The target is dTDP-4-dehydrorhamnose 3,5-epimerase from Cyanobacteriota, an enzyme of the pathway that makes the sugar donor dTDP-rhamnose.

Target sequence: MVIQAVATPLAGLVELRSTAFTDGRGSFLNAFRLEEMHAWWGHRAVHQINVSRTERVGAIRGLHGQQGPTPEAKLVRCLRGRVFDVAVDVRPGSSTRGQWRSLELTPEAGNAWLIPEGVLHGFQVLEAGSELLYVHSAPYRPGDQVGVVWNDPELAIAWPLPALDLSQRDQQLPLLAAL

The site consists mostly of strands and loops, and the binder is a 94-residue minibinder.

Starting sequence: MIEVELEIHENNGKKRGQLEITDGDVAYSLIFVPNNKIKAYALDEKTQEVKTYELDADGTTIEDLLEDPKFYAKKHLKKLKKGDYKEVIFSFDD

Backbone model:
């Protein structure tokens, strides 16, 4: 019983919590173990694992996903720092399409989000130099990338800090209504 | 003196007020959420440290915020400065 799971109203979006082993020398956290993840990860492959670092407090990344012939689920953990992490349901026919949920990810909480296919991801940095670990179920396919602009008025995401450091690409993502 | 801006967010039929407050070197964001609560974020501009608090909204409504956002900003900030809060890490958005 290493992982505790908390379901959300968005189908397949699940918070997973792990307990770190900590002593006076440091800590050890199991970030992903397929045997224990089986109930949630299912038959998905692990195609890549990435680490990102975002320097500025208030910086926003997203909202991104991968759809079409190579749909992607991902597990997201915060390794260092703290982020306001957002998941947005854009699945056609979903009873929760256009809804979003947020979660603070921190190494102290030992928490992660399993974000299923058809759910977009973004985050705002709450501590400088925050680092996120991503476990991806699909290879990167630029032509299958989808997104919605961070400040979409229908989503009306209540970002905790003034937005900054957005890429030009992220600022030019479409409105939800255009999907 | 403080500077206050109000934003009103609507998603899935739910409206939420958000007060953006600048008070000296601290930028506050007070997000009014269901069950008469406020999720409050405080950014210290000098240190870049962000602290998170939960406050009671004391029955503050969207109509109250539209009528006088600066009054309610001062009211709820006063509670923060007096320690009338619970320091938290938010798990899920409502």
């Amino acid at each position: 019983m290493v992982i505790q799971a908390v379901a959300t109203p968005l189908a397949g979006l699940v918070e997973l919590r792990s307990t770190a082993f900590t002593d006076g020398r440091g800590s050890f956290l199991n970030a992903f173990r397929l045997e224990e993840m089986h109930a949630w990860w299912g038959h998905r492959a692990v195609h890549q694992i990435n680490v990102s670092r975002t320097e500025r407090v208030g910086a926003i990344r997203g909202l991104h996903g991968q759809q079409g012939p190579t749909p992607e689920a991902k597990l997201v953990r915060c390794l260092r720092g703290r982020v306001f992490d957002v998941a947005v349901d854009v699945r056609p026919g979903s009873s929760t399409r256009g809804q979003w949920r947020s979660l603070e990810l921190t190494p102290e909480a030992g928490n992660a989000w399993l974000i299923p296919e058809g759910v977009l991801h973004g985050f705002q940095v709450l501590e400088a130099g925050s680092e996120l670990l991503y476990v991806h179920s699909a290879p990167y396919r630029p032509g299958d990338q989808v997104g919605v602009v961070w400040n979409d008025p229908e989503l009306a995401i209540a970002w905790p800090l003034p937005a900054l450091d957005l890429s030009q690409r992220d600022q030019q993502l479409p409105l939800l209504a255009a999907l | 003196m403080i500077e206050v801006e109000l934003e009103i967010h609507e998603n899935n039929g739910k409206k939420r007020g958000q007060l953006e407050i600048t008070d000296g070197d601290v930028a506050y964001s007070l997000i009014f959420v269901p069950n008469n609560k406020i999720k409050a974020y405080a950014l210290d501009e000098k240190t870049q440290e962000v602290k998170t608090y939960e406050l009671d909204a004391d029955g503050t409504t969207i109509e109250d915020l539209l009528e006088d956002p600066k009054f309610y900003a001062k009211k709820h900030l006063k509670k923060l400065k007096k320690g009338d809060y619970k320091e938290v890490i938010f798990s899920f958005d409502d």

The binder's strands meet the target loop P153–P162, while its C-terminal tail runs along the target strand carrying S102 and E104. All structures here are computed models, and the binding outcomes are predictions drawn from them, not measurements. Each variant is made from the current lead, the best design up to that point.

## Variant 1: V33→T

Binder V33, on strand 3, has no stable contact with the target. In the model, this swap seems not to matter for binding. Threonine is similar in size and makes no lasting contact either, which probably explains the result. The starting design remains the lead.

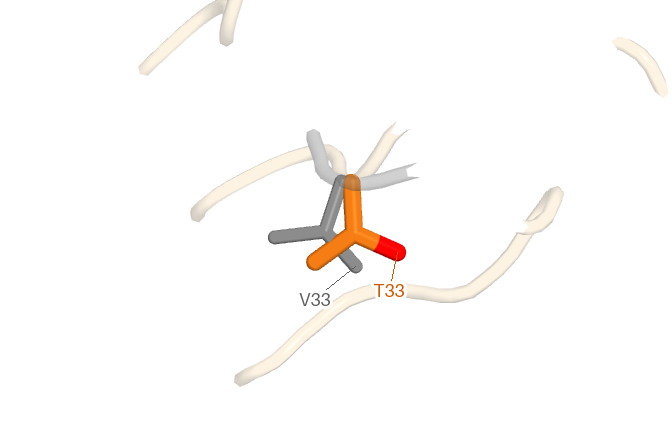
V33→T, with the old side chain gray and the new one orange; target residues, blue in other close-ups, are too distant to be drawn. These views use one predicted model apiece and draw its polar contacts as dashes; a bond that most other predictions lack is treated as absent in the text.

## Variant 2: S29→I and I89→F

Binder S29, on strand 3, hydrogen-bonds to the backbone of target P160, and I89 in the tail rests against target E104. Together, the swaps yield a far looser predicted binder and are dropped. The complex cannot be modelled reliably, so the new contacts are unknown. Isoleucine lacks serine's hydroxyl and phenylalanine adds bulk, but neither swap can be blamed alone.

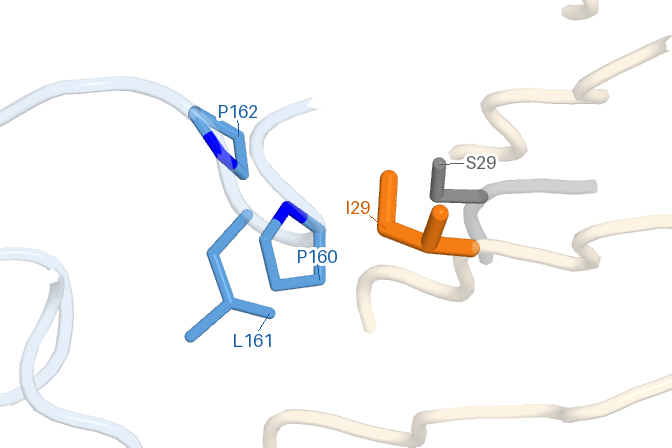
S29→I beside target P160, L161 and P162.

## Variant 3: T52→S

Binder T52, on strand 5, hydrogen-bonds to target R82. Relative to the current lead, predicted binding improves greatly, and the swap is kept. Serine retains that bond, and binder N12 gains one to target Q99. Shedding threonine's methyl group may let the hydroxyl sit more comfortably, though the contacts hardly explain so large a gain.

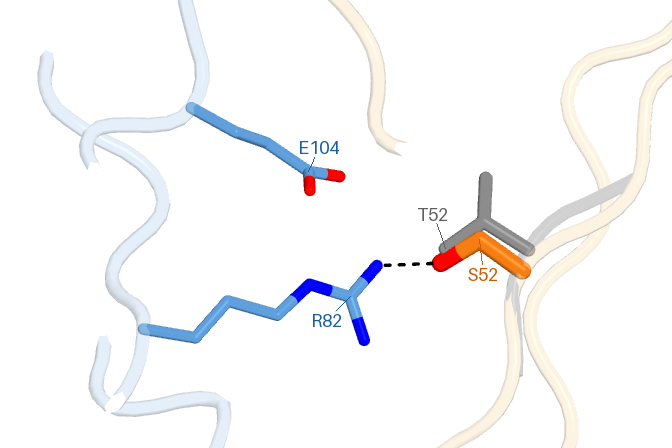
T52→S beside target R82 and E104.

## Variant 4: A27→F and F90→H

Binder A27, on strand 3, has no consistent target contact. F90, in the tail, lies against target E104 and pairs with it backbone to backbone. With both swaps, the design likely ranks above the current lead as a binder, and both carry forward.

F27 now covers target L161 and P162, while H90 keeps the E104 contacts. Binder S52 gains a hydrogen bond to target E104 as binder Y41 loses one, and the bond from binder N12 to target Q99 disappears. The aromatic ring on a nonpolar patch is a plausible source of the gain, but neither swap is tested alone.

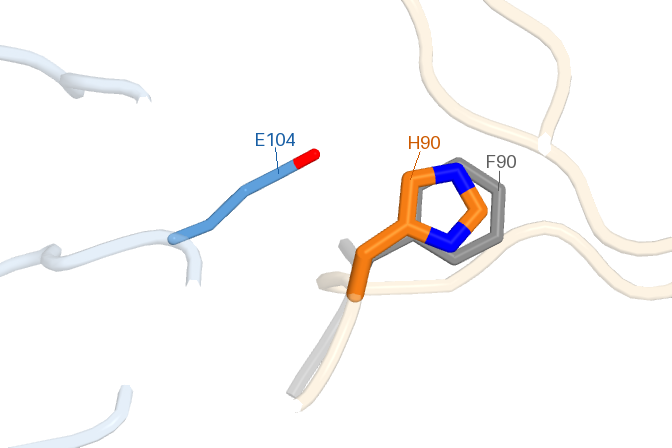
F90→H beside target E104.

## Variant 5: E10→S and N12→E

Binder E10, on strand 1, only grazes target P153, E154 and A156, while N12 in the following loop rests on target Q99. The pair seems to hurt predicted binding badly and is dropped. S10 stays peripheral, E12 merely brushes target R97, G98 and Q99, and binder H90 loses its backbone bond to target E104. The longer glutamate may fit poorly against Q99, although the two effects cannot be separated.

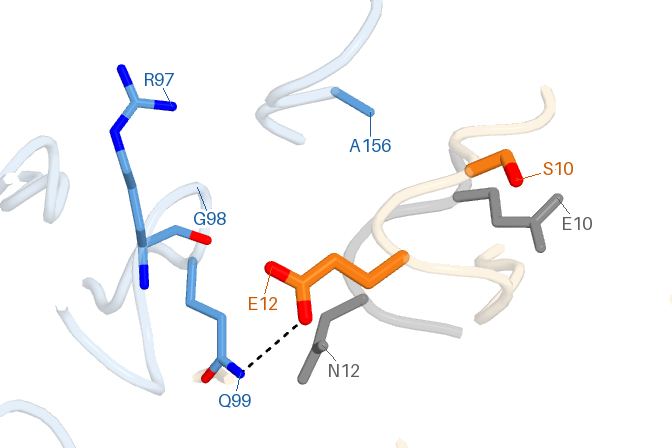
E10→S and N12→E near target R97, G98, Q99 and A156.

## Variant 6: N36→G

Binder N36, on strand 4, makes no lasting contact with the target. The swap yields a tighter predicted binder and joins the lead. Glycine makes none either, so contacts do not explain the gain. It may relieve local backbone strain.

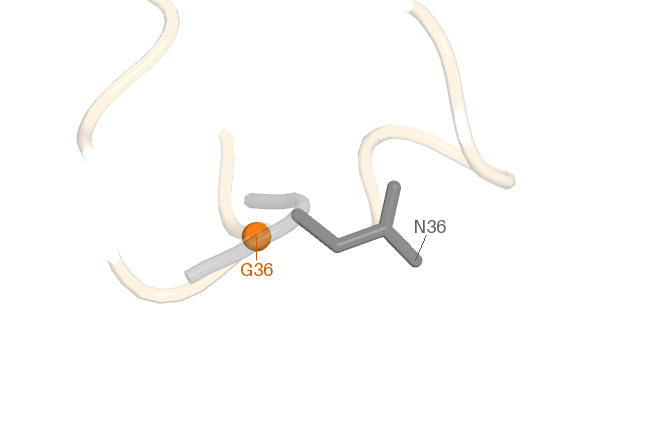
N36→G, with no target residue near enough to draw.

## Variant 7: L43→K

Binder L43, on strand 4, sits against target L161. Modelled binding is essentially unchanged, so leucine stays. Lysine meets target V57 instead, and binder H90 gains hydrogen bonds to target E15 and R17. Meanwhile, binder S52 loses its bond to target E104, and binder I89 leaves target E104 and T106. These gains and losses may cancel.

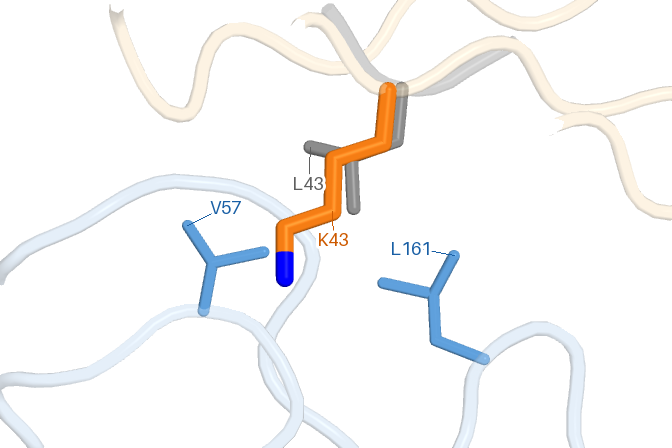
L43→K with target V57 and L161.

## Variant 8: H90→N

Binder H90 lies against target E104 and shares a backbone hydrogen bond with it. With asparagine, the design likely ranks alongside the current lead, which keeps H90. N90 only skims target L103 and E104, and binder I89 also slips off E104. This suggests that close contact here is dispensable.

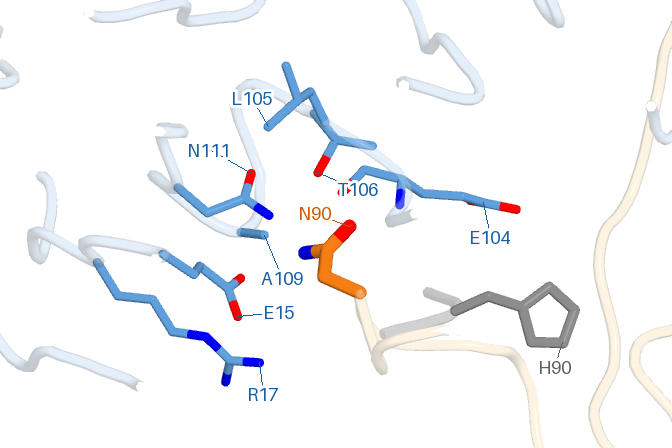
H90→N among target residues including E15, R17, E104 and T106.

## Variant 9: Y41→L

Binder Y41, on strand 4, presses against target L126 and P160. The swap seems to hurt binding in the model, and tyrosine stays. Leucine keeps both partners and adds target L161, but the tail rearranges: binder F92 leaves target V6, T8 and E15 for F84, and binder D93 gains contacts with target R101 and S102. The larger ring may help hold the binder in a position that suits its tail.

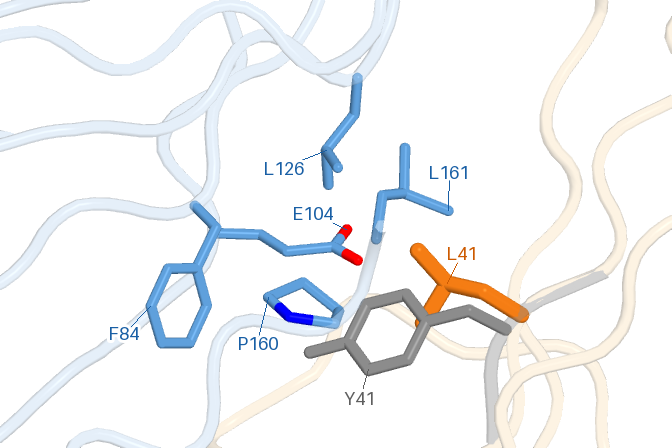
Y41→L with target F84, E104, L126, P160 and L161.

## Variant 10: I31→W

Binder I31, on strand 3, rests on target A158. The swap yields a predicted binder about equivalent to the current lead and is not kept. Tryptophan covers target A158 and W159 and hydrogen-bonds to the W159 backbone. However, binder H9 loses its contact with A158 and binder Q18 its bond to W159, so the big ring seems to replace its neighbours' contributions.

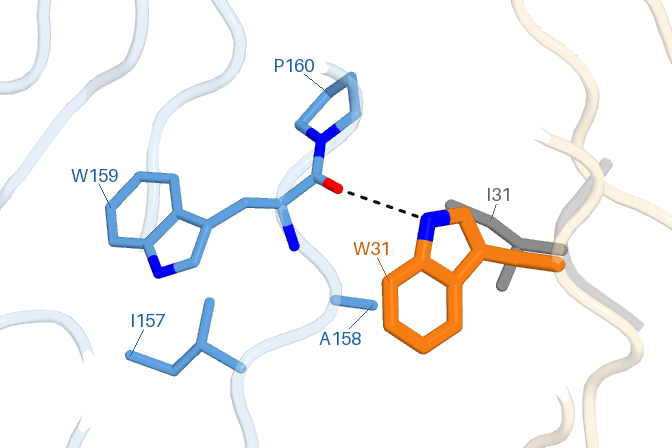
I31→W beside target I157, A158, W159 and P160.

## Variant 11: N11→K

Binder N11, on strand 1, hydrogen-bonds to the backbone of target G98, E154 and L155 and nestles against L155. Predicted binding deteriorates sharply, so asparagine stays. Lysine instead bonds to the backbone of target W100 and lies along W100 and R101, close to the arginine's positive charge. Losing a compact amide that bridges two target segments, together with charge repulsion, probably outweighs the contacts gained elsewhere.

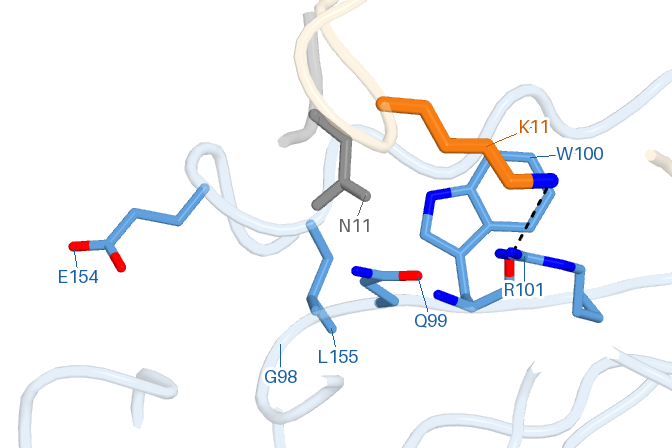
N11→K with target G98–R101, E154 and L155.

## Variant 12: Y53→L

Binder Y53, on strand 5, has no persistent target contact. With leucine, the design likely ranks above the current lead, and the swap carries forward. L53 has no regular partner on the target either, leaving the gain unexplained by contacts. An indirect effect on the strand bearing binder S52 is possible.

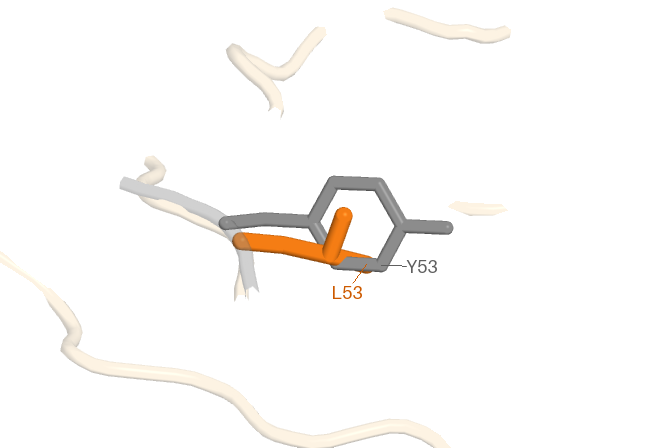
Y53→L, with no target residue close enough to show.

## Variant 13: I31→T

Binder I31 still supplies a nonpolar contact to target A158. This swap seems to hurt modelled binding severely and is dropped. Threonine scarcely reaches A158. Other contacts shift too, with binder Y41 leaving target L126 and bonding to target E104. Since tryptophan is tolerated here, threonine is probably too small or too polar to cover the alanine.

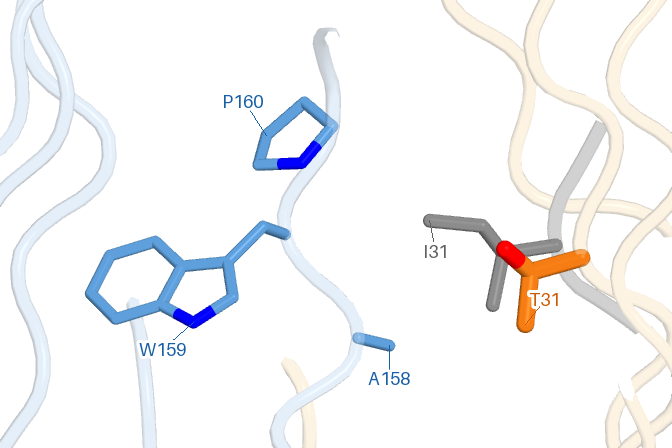
I31→T beside target A158, W159 and P160.

## Variant 14: F92→W

Binder F92, in the tail, lies against target V6, T8, E15 and L103, and its backbone pairs with that of target S102. The swap yields a predicted binder on a par with the current lead, which keeps F92. Tryptophan preserves those contacts, also reaches target P9 and W113, and hydrogen-bonds to E15. There appears to be room for a larger ring but little reward.

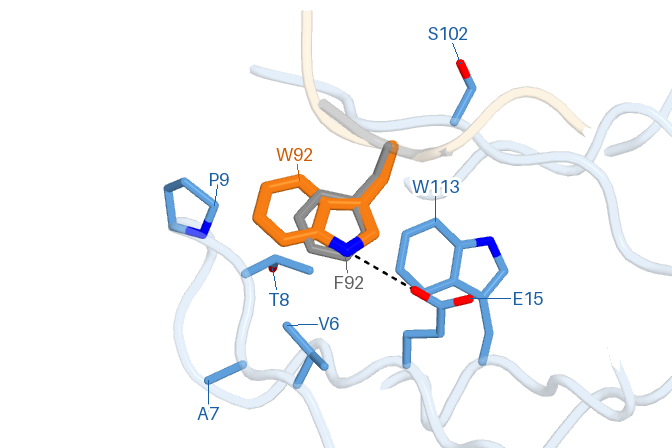
F92→W with target V6–P9, E15, S102 and W113.

## Variant 15: F92→Y

This swap adds a hydroxyl to the same binder ring, which touches target V6, T8, E15 and L103. Predicted binding holds about level, and F92 again stays. Tyrosine keeps target V6, T8 and the S102 pairing, trading the E15 and L103 contacts for a hydrogen bond to the backbone of target A7. All three aromatics seem to serve similarly.

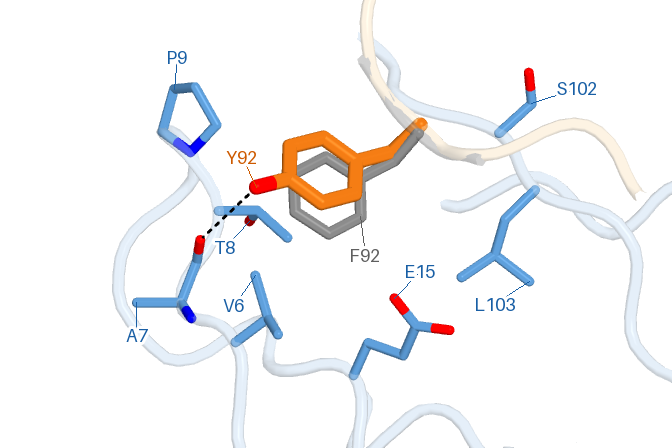
F92→Y with target V6–P9, E15, S102 and L103.

## Variant 16: N12→D

Binder N12 rests on target Q99. With aspartate, the design likely ranks alongside the current lead, and the swap is not kept. D12 keeps that contact and adds a hydrogen bond to Q99, while binder I89 and F92 pick up target A109 and W113, respectively. Negative charge at position 12 thus seems acceptable, pointing to glutamate's length, E10→S or both as the problem in variant 5.

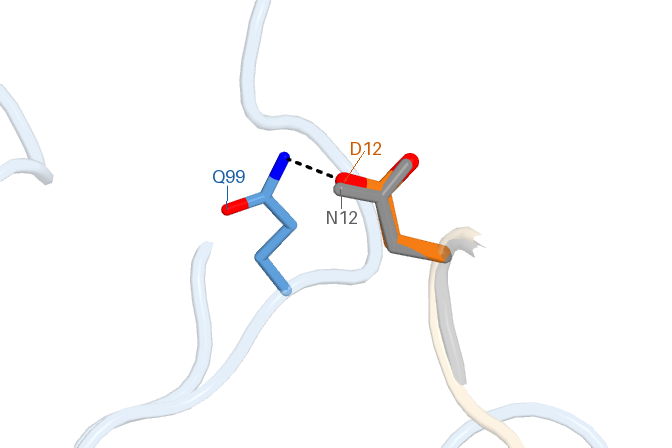
N12→D beside target Q99.

## The final design

The best design overall is variant 12, carrying A27→F, N36→G, T52→S, Y53→L and F90→H. It is predicted to bind far better than the start, and its interface is modelled with confidence.

Final sequence: MIEVELEIHENNGKKRGQLEITDGDVFYSLIFVPNGKIKAYALDEKTQEVKSLELDADGTTIEDLLEDPKFYAKKHLKKLKKGDYKEVIHSFDD

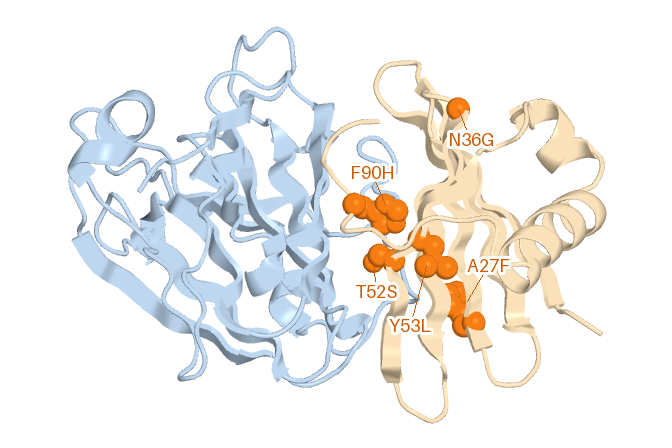
The final complex, with the target pale blue, the binder pale orange and the side chains that differ from the start as orange spheres.

## What this target wants

Along the target loop P153–P162, the predictions favor a mix of backbone hydrogen bonding and nonpolar cover. Binder N11 supplies a compact amide bridging target G98, E154 and L155, while binder Q18 and S29 bond to the backbone of target W159 and P160. Binder position 31 does best with a sizeable hydrophobic residue over target A158, and position 41 with tyrosine rather than leucine. Binder F27 on target L161 and P162 looks useful, though its evidence comes from a paired swap.

Near target R82 and E104, the models strongly prefer serine to threonine at binder position 52. In the tail, position 92 accepts phenylalanine, tyrosine or tryptophan against target V6 and T8, and position 90 is forgiving. Binder G36 and L53 are favored without steady target contact.

The predictions argue against lysine at binder position 11, near target R101, against a small polar residue at 31, and against the pairs S29→I with I89→F and E10→S with N12→E. Extra contacts alone do not ensure better predicted binding, especially when they displace existing ones.